Designing a minibinder against a bacterial DUF2267 domain-containing protein

Target sequence: MPALASAEQLFASTVQKSSEWVHELMRELEIDDPREAYAALRATLHALRDRLTLQENVQLAAQLPTLIRGMYFEGWKPQATPKRIRRLDEFEAQVHWEAHRQFKVTLDRVIRAVFKVLSRRISSGEINDVVRILPEELRAMWP

Starting design, the first working design: MTEKEIDKALEKFDKKLDKALDGIKEFREMMDEEEFKKSLSWYARMVEGYIDGLTEYVFPDDPEVQEKLAKIKQKFVKKALRIMFGEDEEEEEQ

Every structure and binding outcome described here comes from computation, not from experiment.

Round 1. A20I+W42Y changes both binder helices: A20 rests on target V15, and W42 on target T66 and G70. The result is a large predicted loss, and the pair is dropped. The model cannot place the variant reliably. Isoleucine may crowd V15, or tyrosine may cover less surface than tryptophan, but the effects cannot be separated.

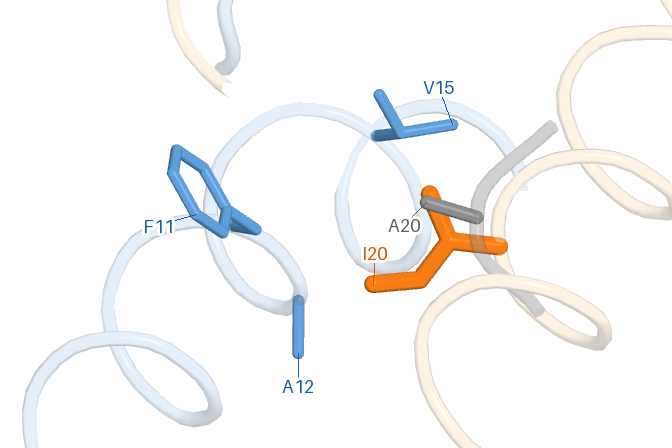
A20I beside target F11, A12 and V15, with the old side chain gray, the new one orange and target residues blue. The close-ups each come from a single predicted structure, whose polar contacts are dashed; a bond that most other predictions lack is treated as absent in the text.

Round 2. A9L+A20S alters two alanines that touch target L4 and V15, respectively. Predicted affinity is essentially unchanged, and the working design stays. Both new residues keep those partners, while nearby contacts shift: binder L17 reaches target F11 as binder M46 leaves it. Serine may be small enough to stand in for alanine.

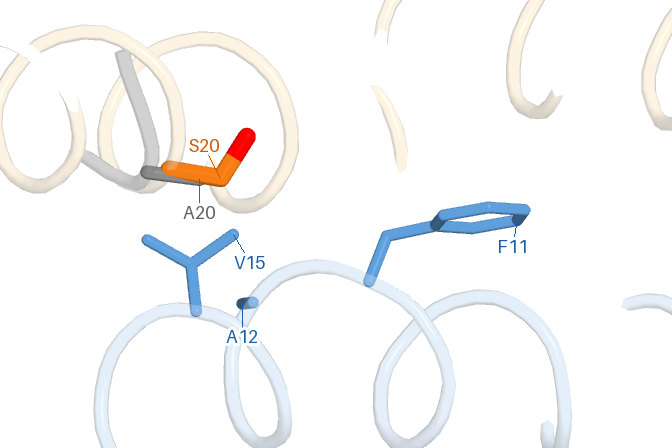
A20S with target F11, A12 and V15.

Round 3. A9D, alone, replaces the alanine against target L4. By the model, this variant is less likely to bind, and it is set aside. The aspartate only grazes L4, and binder F59 loses contact with target M1. A carboxylate is probably a poor neighbor for this nonpolar patch.

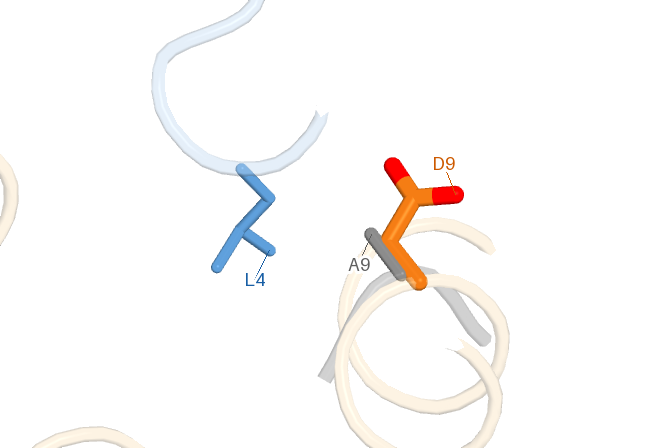
A9D next to target L4.

Round 4. E35G removes a glutamate that forms a salt bridge with target R42 and both hydrogen-bonds to and lies against target Y38. Predicted affinity decreases, so E35 stays. No dependable complex emerges. Glycine cannot supply the charge pairing and may also loosen the second helix.

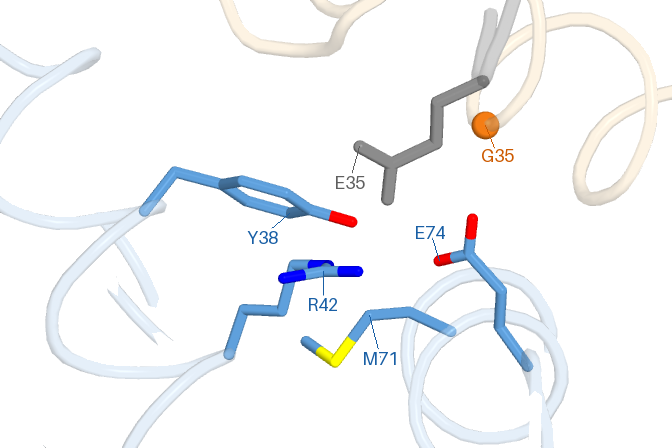
E35G among target Y38, R42, M71 and E74.

Round 5. E26H exchanges a glutamate that hydrogen-bonds to target S19 and H23. A predicted loss follows, and the substitution is discarded. The binder's placement becomes uncertain. Histidine can form hydrogen bonds, but its ring probably cannot reproduce the reach and geometry of glutamate's carboxylate.

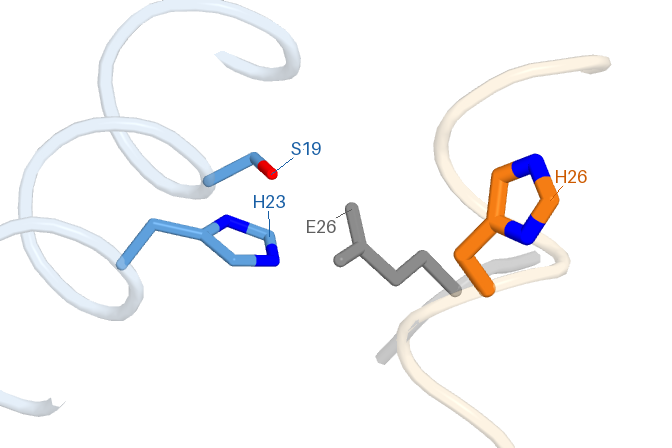
E26H facing target S19 and H23.

Round 6. F13L replaces an aromatic ring lying on target A7. The variant is about as likely to bind, by the model, and the working design keeps F13. Leucine makes only glancing contact with target L4, A7 and E8, which suggests that the ring's close fit contributes little.

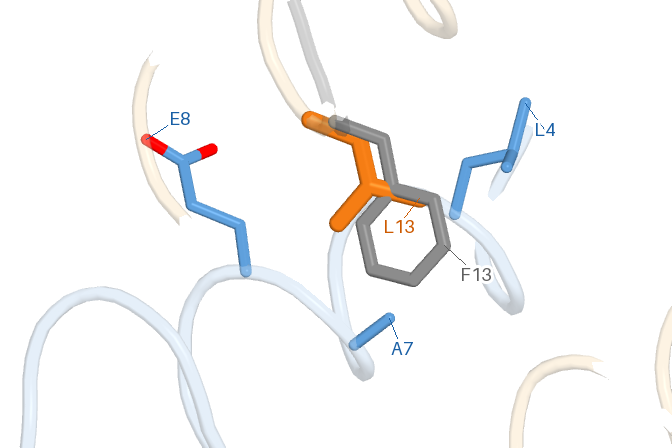
F13L alongside target L4, A7 and E8.

Round 7. A9K+M31N changes the alanine on target L4 and a loop methionine on target Y38. Predicted affinity decreases sharply, and neither substitution is kept. The model finds no convincing arrangement. A charge beside L4 may be unwelcome, as in round 3, but giving up methionine's nonpolar contact could matter as much.

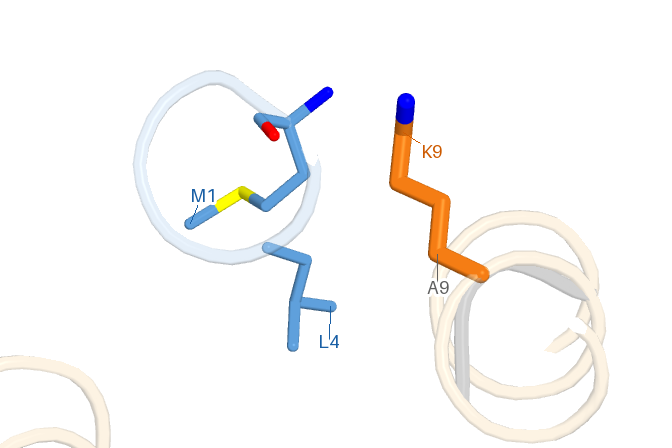
A9K near target M1 and L4, with the variant overlaid on the earlier design's pose.

Round 8. M1A shortens the binder's first residue, which touches the target's own M1. There is no appreciable predicted change, so the working design stands. Alanine keeps the contact and binder I6 joins it, so a long side chain seems unnecessary at this end.

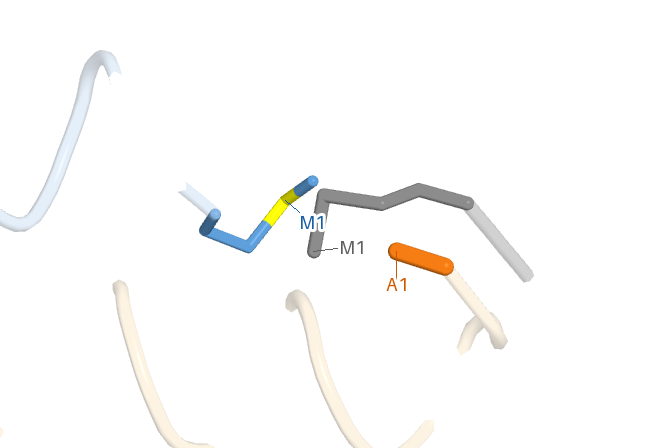
Binder substitution M1A beside target M1.

Round 9. F27N replaces a ring that sits among target S18, S19, Y38 and L67. By the model, the variant is far less likely to bind, and F27 is retained. No trustworthy pose remains. Small, polar asparagine presumably cannot fill the space between these residues, and this single substitution points to F27 as an anchor.

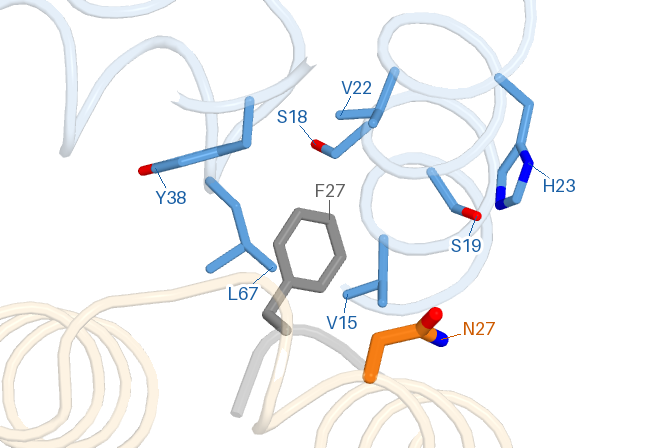
F27N among target V15, S18, S19, V22, H23, Y38 and L67, with the variant superimposed on the earlier design's pose.

Round 10. M30T changes a methionine in contact with target V22, P34 and Y38. The predicted loss is large, and the working design keeps M30. The variant has no well-defined position on the target. Threonine is probably too short to span this hydrophobic patch, and its branching near the backbone suits a helix less well.

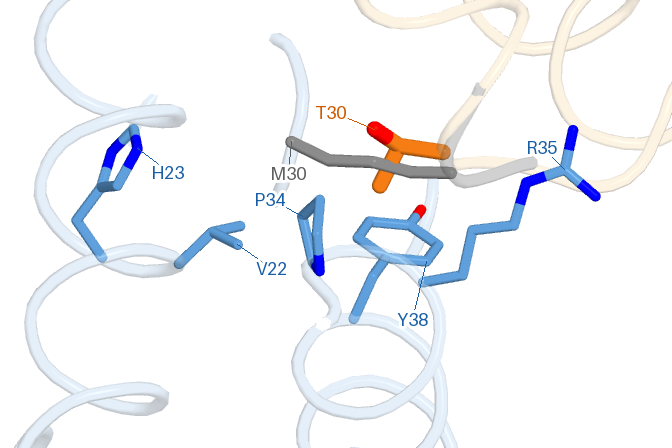
M30T with target V22, H23, P34, R35 and Y38.

Round 11. E26D takes one methylene from the glutamate bonded to target S19 and H23, preserving its charge. Predicted affinity decreases, and the substitution is not adopted. Aspartate makes no lasting contact with the target, and, among other shifts, binder F27 loses target L67. Together with round 5, this suggests that the site needs both the carboxylate and the length to deliver it.

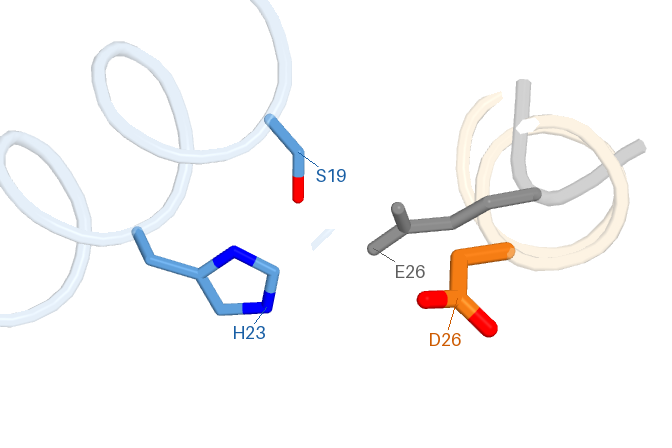
E26D opposite target S19 and H23.

Round 12. A20R+E29L replaces the alanine on target V15 and a glutamate that meets target R35 through a backbone hydrogen bond. The pair brings a large predicted loss and is abandoned. The complex cannot be modelled with confidence. Arginine may be too bulky at position 20, which would fit rounds 1 and 2, but that position is never changed alone.

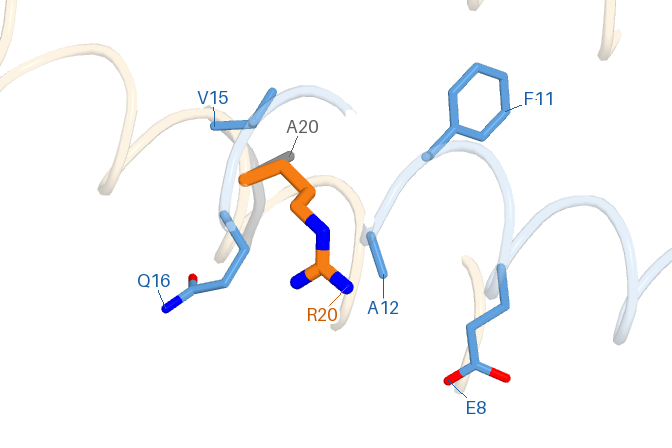
A20R near target E8, F11, A12, V15 and Q16.

Round 13. E35F+L54M changes the glutamate that engages target Y38 and R42, and a leucine resting on target A3. Predicted affinity decreases steeply, leaving the working design as it is. The pose is again unresolved. Phenylalanine, like glycine in round 4, cannot form the salt bridge, though L54M may share responsibility.

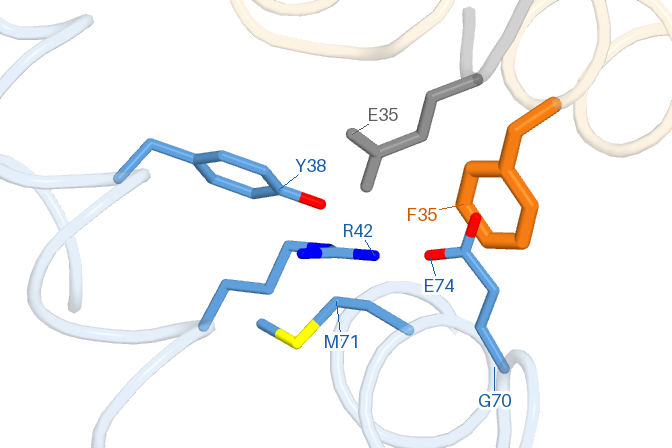
E35F surrounded by target Y38, R42, G70, M71 and E74.

Round 14. I24F+V47A enlarges a residue on target V15 and shrinks one on target F11. This variant is more likely to bind, by the model, and becomes the working design. F24 touches both V15 and target L67, while A47 still meets F11. Binder L17, A20 and R28 gain contacts with target F11, A12 and R35, respectively, and binder A9 leaves target L4. The ring plausibly bridges two hydrophobic spots, although neither substitution can be credited alone.

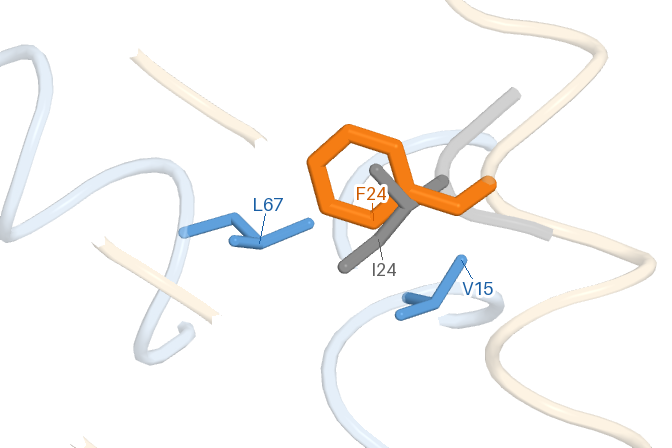
I24F with target V15 and L67.

Round 15. A47L enlarges the alanine just placed against target F11. Predicted affinity increases, and L47 enters the working design. Its partner is still F11, so no new pairing explains the gain. Leucine may simply cover more of the aromatic ring than alanine does, while remaining comfortable in a helix.

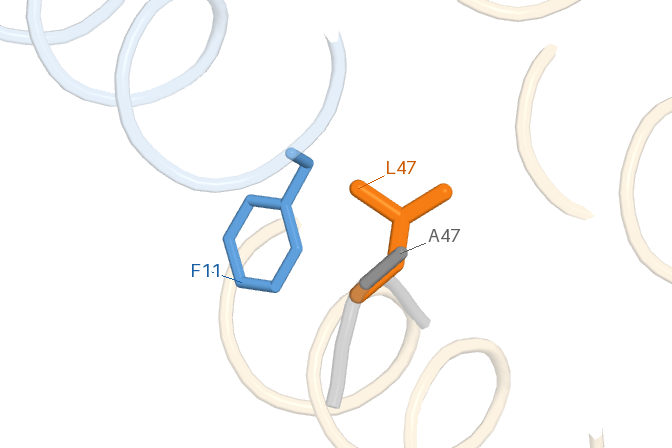
A47L against target F11.

Round 16. M46Q puts a polar amide in place of a methionine that also touches target F11. The outcome is a predicted gain, and the substitution is kept. Glutamine still lies against F11, while binder E35 loses its hydrogen bond to target Y38. These contacts do not account for the improvement.

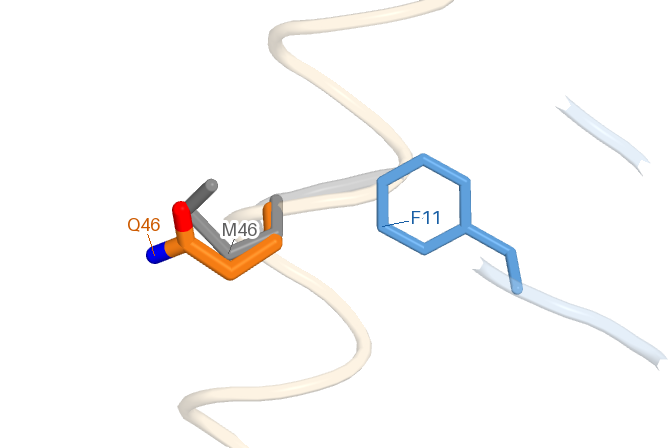
M46Q beside target F11.

The best design overall carries I24F+M46Q+V47L relative to the start. By the model it is far more likely to bind than the starting design, and its interface is confidently predicted.

Final design: MTEKEIDKALEKFDKKLDKALDGFKEFREMMDEEEFKKSLSWYARQLEGYIDGLTEYVFPDDPEVQEKLAKIKQKFVKKALRIMFGEDEEEEEQ

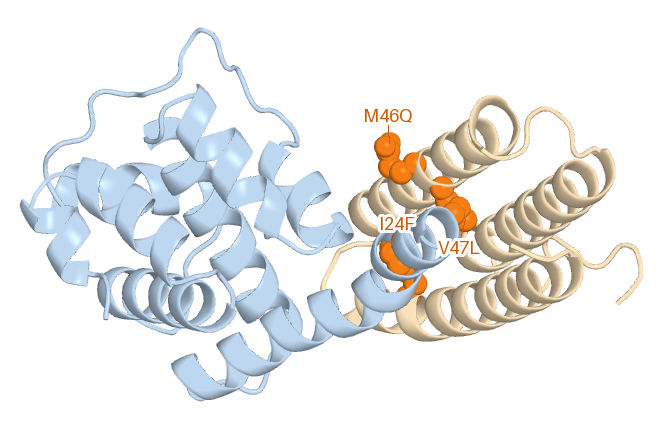
The whole final complex, with the target pale blue, the binder pale orange and side chains that differ from the start as orange spheres.

The predictions favor a binder that covers this target's hydrophobic surface with two helices. Binder F27, against target S18, S19 and L67, and binder M30, against target V22 and Y38, have the clearest support: large nonpolar side chains fare much better there than the short polar ones tried. Around target F11, leucine is preferred to alanine at binder position 47, and glutamine to methionine at 46. An aromatic ring at 24 reaches target V15 and L67, though its benefit is not isolated. Binder W42, Y43 and Y50 also line the interface, but none is tested alone.

Among polar contacts, the predictions favor glutamate at binder position 26, long enough to reach target S19 and H23, and at 35, where the salt bridge to target R42 persists and the hydrogen bond to Y38 appears dispensable. Binder positions 1 and 13 tolerate smaller nonpolar residues. The changes to avoid are those that shrink the anchors at 27 and 30, replace either glutamate or put a charge at 9, beside target L4; more tentatively, the predictions also discourage bulk at 20, against target V15.